The target is a ubiquitin-like domain-containing protein from Kwoniella.

Target sequence: MSGCVRGQTLVEQVHLYFIEYRHNGSYTYRHSWDGCISALSPLRFIFERWAGEEHCGESFENFHFRVKNPTVGRTLTGDESCRDLDIHSGTRIYIARISGTETGNPE

Starting antibody Fv, numbered sequentially along each chain: VH: EVQLQQSGAELVRPGALVKLSCKASGFSITSYEMHWVKQRPEQGLELIGWINANSGRTIYDPKFQDKASITADTSSNTAYLQLSSLTSEDTAVYYCARRQFARLAYWGQGTTLTVSS VL: DIKMTQSPSSMSASLGESVTITCKASRDIDGYVSWYQQKPWKSPKTLIYYADKLEDGVPSRFSGSGSGQDYSLTISSLESDDTATYYCLQSYDHRLTFGSGTKLELK

Predicted starting complex, target first:
């Protein structure tokens, strides 16, 4: 099993990998997170789960999410589903903070 | 410590306009959705709408689309709720709240608005 | 818009008993339900989020369950301090909606 929970769900579950490049001083490193979402659910729900676990529940709208592949490079709004975009398990989603967004931690 | 401090009680006449404030401390309002919630006397909770103070994007419940205007001032870390054309139906406690992953995790103390002739 | 049908509207129970409050959504909301406790003249307090996750500082005698359209809050080992009104909230849609509330009184 690729990490998605099997249960009483009647709709295909899609296992996605979220890749964020983070900085530690001068060095950039790759951080990954993975999760599952129904193929019919808006992607914003897994974006929010990612932000919840990885950024203390910050608004996911402060980040952009991109699917990188040889034929389609696009920024996702989060209102699309995996089925809308023909996204299947194993797909990588690349994340970057939107310029001018939150730069501080809680005071 | 995360805190939301709301402005004081208001007593206003019908037809007036009022602007309620919610000052955040312990976090930047640009990082989290800021929500406004209405509660009439002995009634349930109703969402008015919310703002992403980073982008300025707002979402309103249709019942409040022509009643409410939500804004934010990032330099003072304060969210605002403006209510126009006040009637007795607007008499309520108004709460601000901060969303954190799938819930409204932090709430202000509420502001009582009374609309009276 | 998503309607949350909460029941019962009020209930009485004895100390030490267990009670269950339910919310039914007008559509599948994929676990995007949170539960709030509100005492007179006080702000609501988060108890449960994402269907079954316990908020920090909330006693474990509060628990949530459900999936799809059907969700429940269970309060076990009731204490007098549990006298309050309880609300569910869906956060599946951009326009969040509350249930109508359940007033719980201890005998």
């Amino acid at each position: 099993m690729s990490g998605c929970v099997r249960g009483q769900t009647l709709v295909e579950q899609v296992h996605l990998y979220f890749i964020e490049y983070r900085h530690n001083g001068s060095y950039t490193y790759r951080h990954s997170w993975d999760g599952c979402i129904s193929a019919l659910s808006p992607l914003r729900f897994i974006f929010e789960r990612w932000a919840g676990e990885e950024h203390c529940g910050e608004s996911f709208e402060n980040f952009h999410f991109r699917v990188k592949n040889p034929t389609v490079g696009r920024t996702l709004t989060g209102d699309e589903s995996c089925r809308d975009l023909d996204i299947h398990s194993g797909t990588r989603i690349y994340i970057a903070r939107i310029s001018g967004t939150e730069t501080g931690n809680p005071e | 410590e995360v805190q939301l401090q709301q402005s004081g009680a208001e007593l206003v006449r019908p037809g007036a306009l009022v602007k309620l404030s919610c000052k955040a401390s312990g976090f930047s309002i640009t990082s989290y959705e800021m929500h406004w919630v209405k509660q009439r006397p002995e009634q349930g909770l109703e969402l008015i709408g919310w703002i992403n103070a980073n982008s300025g994007r707002t979402i309103y419940d249709p019942k409040f689309q022509d009643k409410a205007s939500i804004t934010a001032d990032t330099s003072s870390n304060t969210a605002y709720l403006q209510l126009s054309s006040l009637t007795s139906e607007d008499t309520a406690v108004y709460y601000c709240a901060r969303r954190q992953f799938a819930r409204l995790a932090y709430w202000g103390q509420g502001t009582t608005l009374t609309v009276s002739s | 818009d998503i309607k949350m049908t909460q029941s019962p509207s009020s209930m009485s129970a004895s100390l030490g008993e267990s009670v269950t409050i339910t919310c039914k959504a007008s559509r599948d909301i994929d676990g995007y339900v949170s539960w709030y406790q509100q005492k007179p003249w006080k702000s609501p307090k988060t108890l449960i989020y994402y269907a079954d996750k316990l908020e920090d500082g909330v006693p474990s005698r509060f628990s949530g369950s459900g999936s799809g359209q059907d969700y429940s809050l269970t309060i076990s080992s009731l204490e007098s301090d549990d006298t309050a009104t309880y609300y569910c909230l869906q956060s599946y849609d951009h326009r969040l909606t509350f249930g109508s509330g359940t007033k719980l009184e201890l005998k």

All structures and outcomes here are computed predictions, and none has been confirmed by experiment.

Round 1 changes VH serine 31 to arginine and VL glycine 31 to aspartate. The predicted interaction with the target benefits, and this variant becomes the incumbent. VH Arg31 keeps the serine's packing against target Glu58 and its backbone hydrogen bond to target Ser59, and adds one from its backbone to target Asn62, although it lies near the like-charged target Arg97. VL Asp31 makes no lasting contact, but neither change is tested alone.

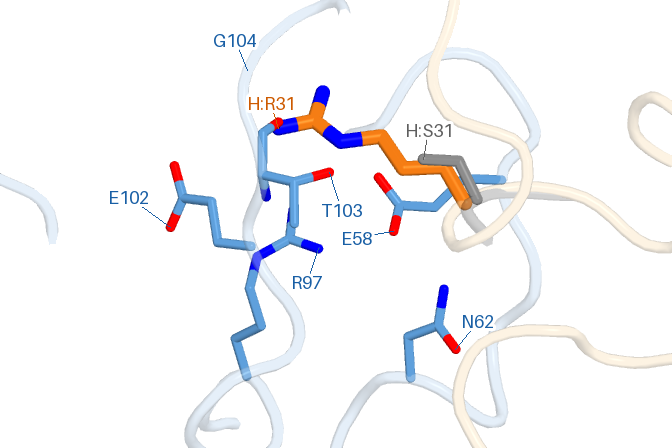
VH serine 31 to arginine, with the old side chain gray, the new one orange, and target residues including Glu58, Asn62 and Arg97 blue. The close-ups each come from a single predicted structure, whose polar contacts are dashed; the text follows the consensus of the predictions, so the two can differ.

Round 2 changes VH tyrosine 32 to phenylalanine and VH phenylalanine 101 to proline. Judged against the incumbent, the modelled hold is firmer, and both changes are kept. Lacking the hydroxyl, VH Phe32 loses a hydrogen bond to the target Cys56 backbone but still rests against target Gly57 and Glu58. In CDR-H3, VH Pro101 leaves target Arg49 and fits against target Glu48 and Gly57, possibly stiffening its loop. VH Arg31 and VH Glu33 gain hydrogen bonds to target His55 and Ser59, respectively.

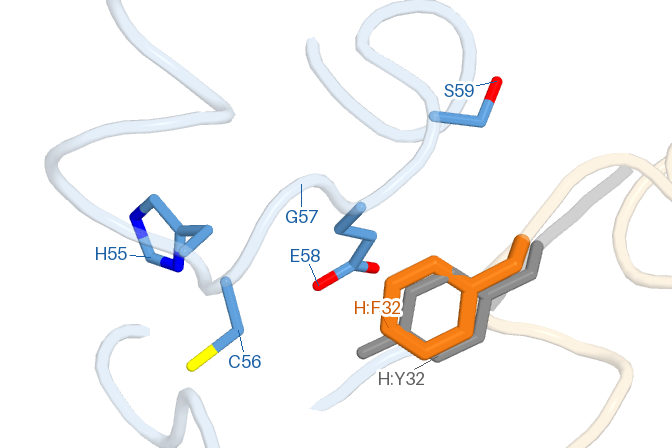
VH tyrosine 32 to phenylalanine, beside target His55 through Ser59.

Round 3 evaluates VH serine 55 to threonine, VL aspartate 30 to glutamate and VL histidine 94 to tryptophan. This variant is predicted to bind about as strongly as the incumbent, which stays. The longer VL Glu30 reaches target Ser41 with a hydrogen bond, while VL Trp94 loses faint contacts with target Arg44 and Asp79. VH Thr55 only grazes the target.

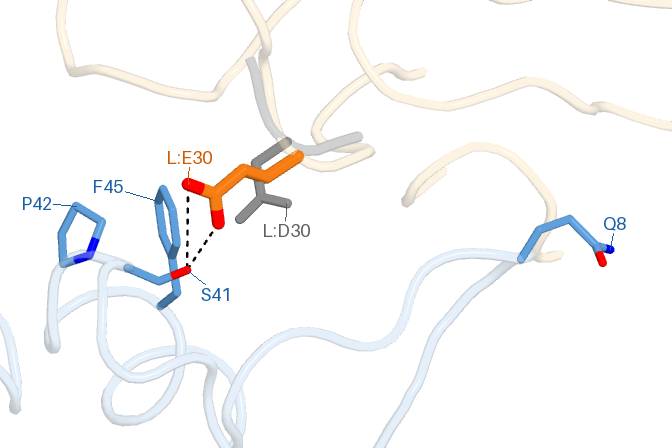
VL aspartate 30 to glutamate, near target Ser41 and Phe45.

Round 4 changes VH arginine 57 to lysine and VH arginine 98 to proline. In the prediction, the pair greatly underperforms the incumbent. VH Lys57 preserves the salt bridge to target Glu61 but not the arginine's packing there. VH Pro98 gives up a marginal contact with target Cys56, and its ring may distort the base of CDR-H3.

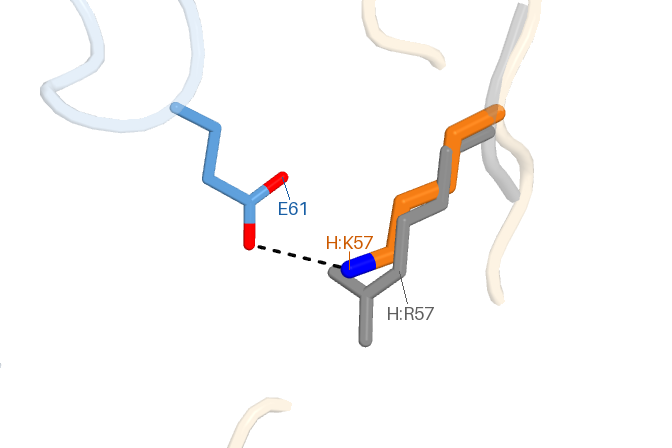
VH arginine 57 to lysine, beside target Glu61.

Round 5 changes VH phenylalanine 27 to leucine and VH arginine 57 to tyrosine. The modelled complex seems far more loosely bound. The variant cannot be placed reliably, so its contacts are unknown. Tyrosine cannot replace the salt bridge to target Glu61, and VH Phe27, though without steady target contact, may support CDR-H1.

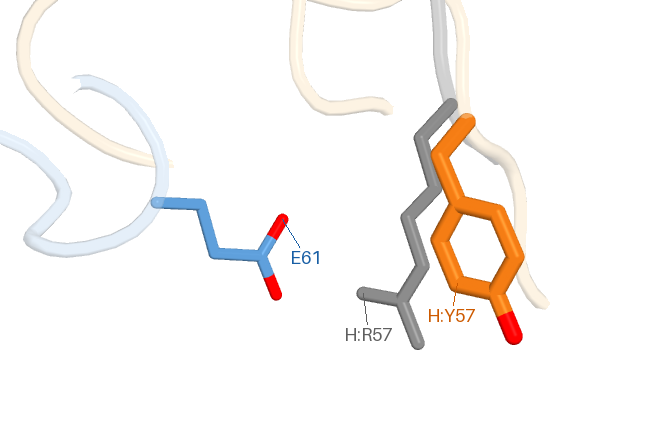
VH arginine 57 to tyrosine, overlaid on the incumbent's pose near target Glu61.

Round 6 changes VH glutamate 33 to glutamine, VH asparagine 52 to leucine and VH asparagine 54 to isoleucine. Calculations indicate that the set disfavors complex formation. VH Gln33 replaces a like-charge approach to target Glu61 with a hydrogen bond, but lets go of target Ser59. VH Leu52 cannot form the asparagine's hydrogen bonds to target Ser59 and Asn62, and VH Ile54 loses contact with target Asn62. This polar patch may be poorly served by aliphatic side chains.

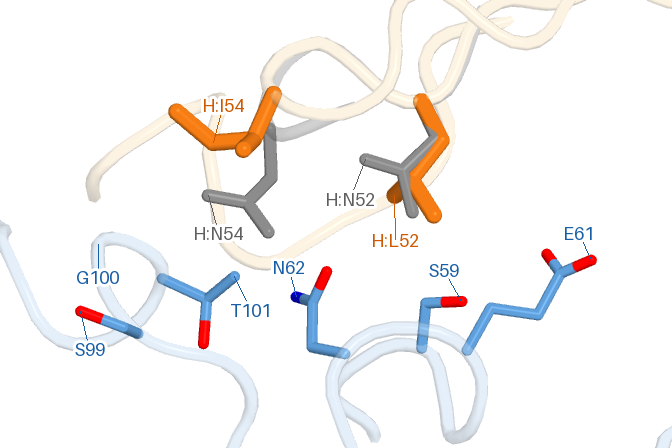
VH asparagine 52 to leucine and VH asparagine 54 to isoleucine, near target Ser59, Glu61, Asn62 and Thr101.

Round 7 changes VH arginine 31 to serine, VH proline 101 to phenylalanine and VL aspartate 30 to leucine. The predicted interaction suffers greatly. VH Ser31 lacks the salt bridge to target Glu58 and the hydrogen bond to the target His55 backbone that arginine makes in the incumbent. VH Phe101 trades target Gly57 for Arg49, VH Glu33 releases target Ser59, and VL Leu30 remains peripheral.

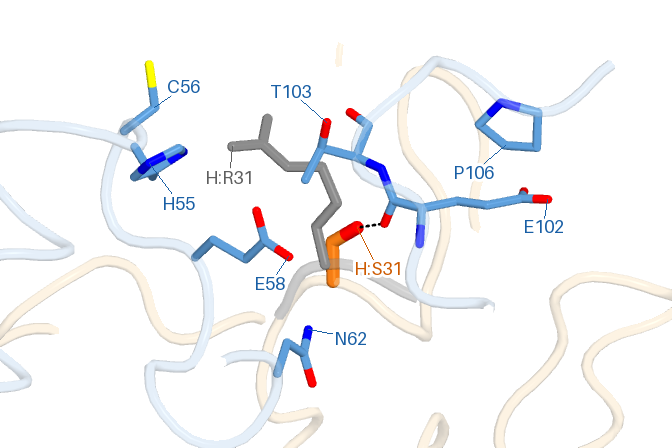
VH arginine 31 to serine, near target His55 and Glu58.

Round 8 changes VH threonine 30 and VH glutamate 33 to tyrosine. The computed hold on the target is far looser than the incumbent's. VH Tyr30 retains its backbone hydrogen bond to target Asn62, and VH Tyr33 bonds to and packs against target Glu61 as well as Ser59. These apparently favorable contacts do not explain the loss.

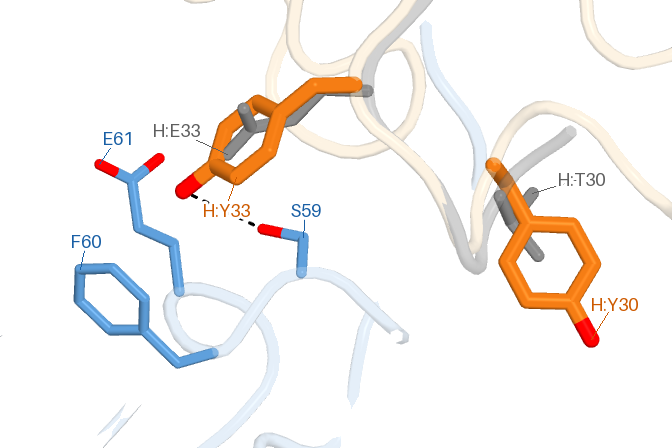
VH glutamate 33 and VH threonine 30 to tyrosine, with target Ser59, Phe60 and Glu61.

Round 9 evaluates VH phenylalanine 27 to leucine, VL aspartate 30 to serine and VL tyrosine 92 to asparagine. This variant is expected to bind much more weakly than the incumbent. VL Asn92 keeps the backbone hydrogen bond to target Arg44 but loses the aromatic packing against target Phe45, which VL Ser30 merely brushes. VH Phe32 also leaves target Gly57 and Glu58, perhaps because VH Leu27 supports CDR-H1 less well.

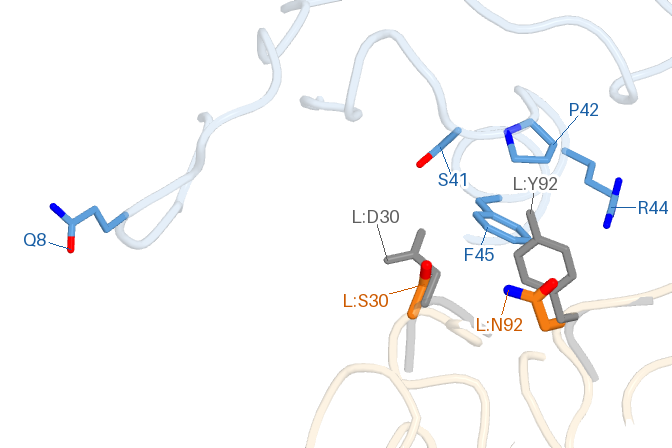
VL tyrosine 92 to asparagine and VL aspartate 30 to serine, near target Ser41, Arg44 and Phe45.

Round 10 changes VH serine 28 to threonine, VL aspartate 30 to glutamate and VL tyrosine 32 to threonine. The set is predicted to outperform the incumbent and replaces it. VL Glu30 turns glancing contacts into a hydrogen bond with target Ser41 and packing against target Ser41 and Phe45. The smaller VL Thr32 still meets target Phe45, VL Tyr50 gains a hydrogen bond to target Glu48, and VH Thr28 stays off the interface. Because VL Glu30 also appears in the neutral round 3, any benefit from it may depend on the accompanying changes.

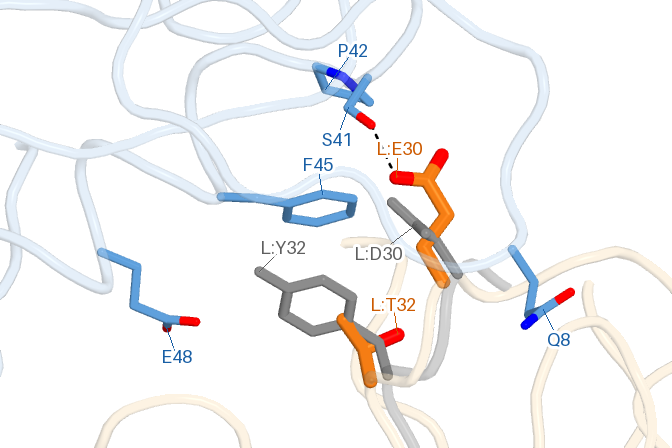
VL aspartate 30 to glutamate and VL tyrosine 32 to threonine, near target Ser41, Phe45 and Glu48.

Round 11 changes VH asparagine 54 to glutamine and VH tyrosine 106 to phenylalanine. The modelled complex seems about as tightly bound, and the incumbent stays. VH Gln54 touches target Asn62 and Thr101 as the shorter amide does, and neither ring at VH 106 engages the target steadily.

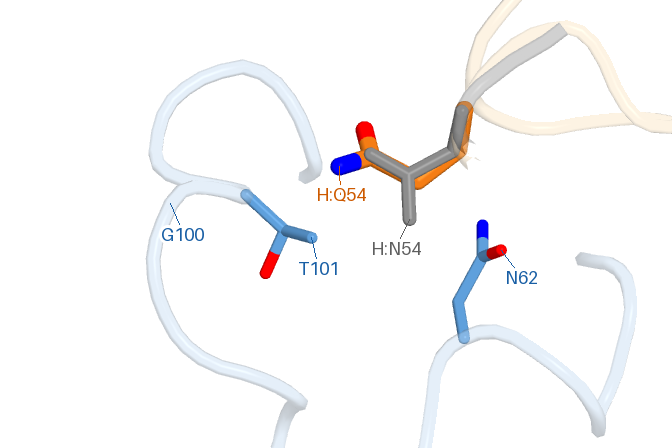
VH asparagine 54 to glutamine, beside target Asn62 and Thr101.

Round 12 changes VH phenylalanine 32 to tyrosine and VH asparagine 54 to serine. Calculations indicate that the pair disfavors complex formation. VH Tyr32 regains its hydrogen bond to the target Cys56 backbone, and VH Ser54 exchanges packing against target Asn62 for a hydrogen bond. These bonds may not repay the cost of stripping water from the hydroxyls.

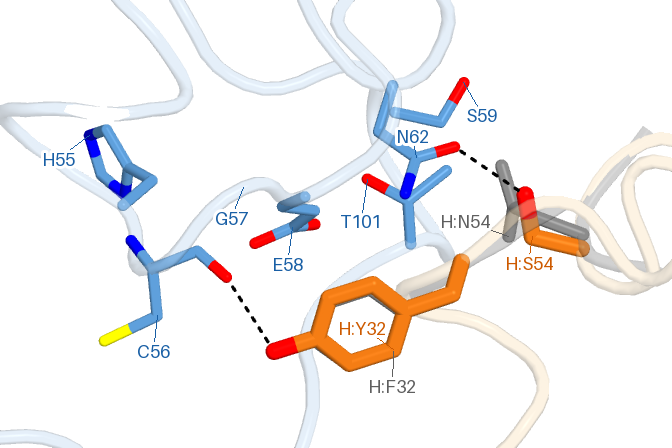
VH phenylalanine 32 to tyrosine and VH asparagine 54 to serine, near target Cys56, Glu58, Asn62 and Thr101.

Round 13 changes VH arginine 31 and VH proline 101 to leucine. The computed interaction suffers badly. VH Leu31 still lies against target Glu58 but can neither pair with its charge nor hydrogen bond to target His55. VH Leu101 only skims target Glu48 and Gly57, where proline sits closely, and VH Glu33 and VH Asn52 lose their bonds to target Ser59.

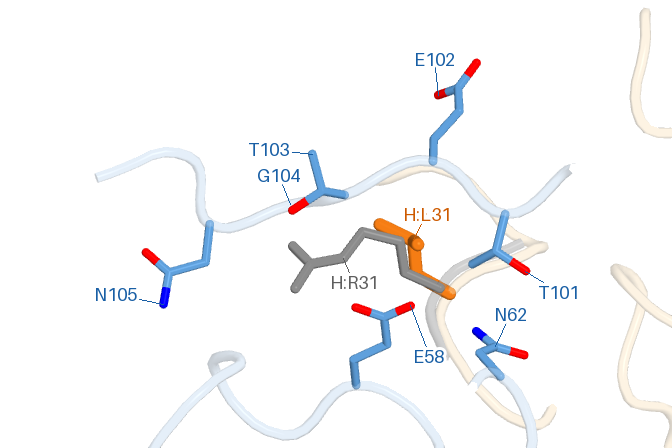
VH arginine 31 to leucine, near target Glu58 and Asn62.

Round 14 changes VH arginine 57 to tyrosine and VH proline 101 to histidine. Against the incumbent, the predicted hold is much looser. No dependable binding geometry emerges, so loss of the salt bridge to target Glu61 and of proline's fit against target Glu48 and Gly57 is only a plausible explanation.

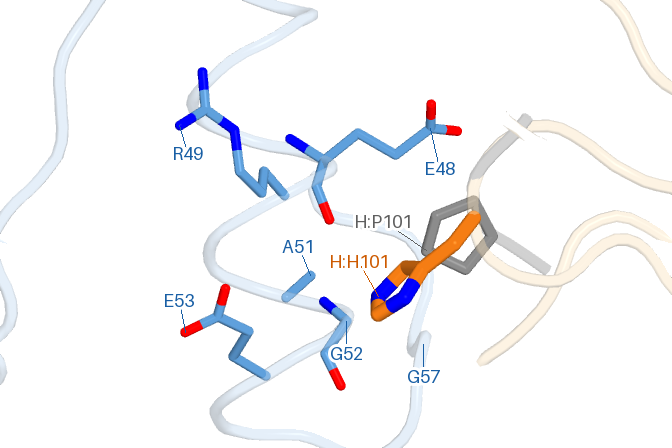
VH proline 101 to histidine, overlaid on the incumbent's pose near target Glu48, Arg49 and Gly57.

Round 15 evaluates VH arginine 31 to serine and VH arginine 99 to tyrosine. This variant is predicted to bind far more weakly than the incumbent. VH Ser31 again forfeits the bond to target His55 and the salt bridge to target Glu58. VH Tyr99 packs against and hydrogen bonds to target Glu48, but without arginine's salt bridge. Both changes remove positive charge facing acidic residues, a likely cause of the loss.

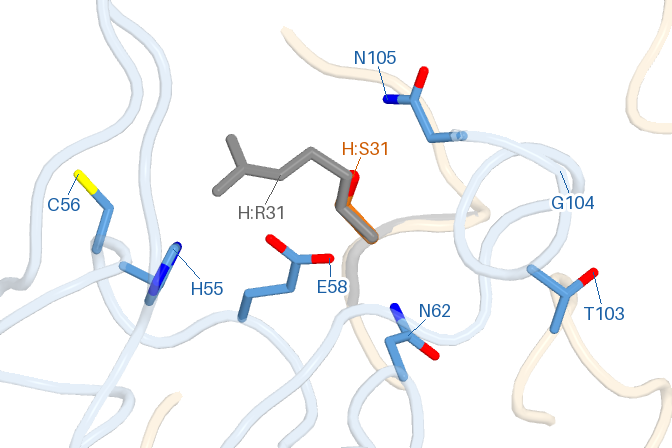
VH arginine 31 to serine, with target His55, Glu58 and Asn62.

The best design comes from round 10 and is predicted to bind far better than the starting Fv. It carries VH Thr28, Arg31, Phe32 and Pro101, and VL Glu30, Asp31 and Thr32.

Final design: VH: EVQLQQSGAELVRPGALVKLSCKASGFTITRFEMHWVKQRPEQGLELIGWINANSGRTIYDPKFQDKASITADTSSNTAYLQLSSLTSEDTAVYYCARRQPARLAYWGQGTTLTVSS VL: DIKMTQSPSSMSASLGESVTITCKASRDIEDTVSWYQQKPWKSPKTLIYYADKLEDGVPSRFSGSGSGQDYSLTISSLESDDTATYYCLQSYDHRLTFGSGTKLELK

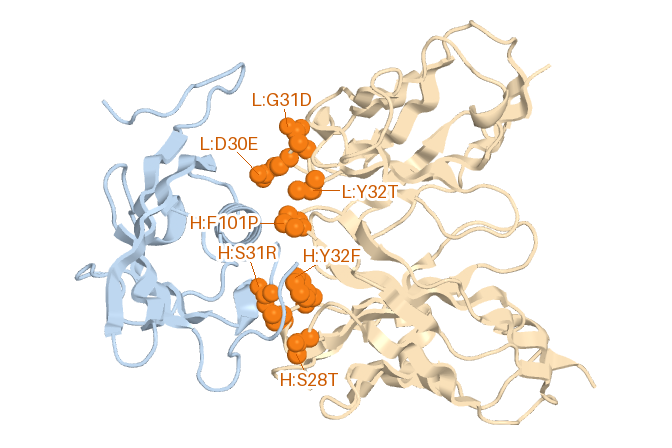
The final complex, with the target pale blue, the binder pale orange and side chains that differ from the start as orange spheres.

Since every round combines changes, preferences at single positions are inferences. The predictions favor arginines at VH 31, 57 and 99, paired with target Glu58, Glu61 and Glu48, respectively. Around target Gly57 they favor phenylalanine at VH 32 and compact proline at VH 101, and around target Ser59 and Asn62, glutamate at VH 33 and amides at VH 52 and 54. Target Phe45, in a helix, appears best served by an aromatic ring at VL 92, together with a small threonine at VL 32 and a glutamate at VL 30 long enough to reach target Ser41.

The predictions disfavor variants that remove those arginines, replace VH Pro101 with something larger, make the CDR-H2 amides aliphatic, or put leucine at VH 27. They also caution against choosing a side chain merely for an extra hydrogen bond, since variants with tyrosine added at VH 32 or 33 gain one yet fare worse.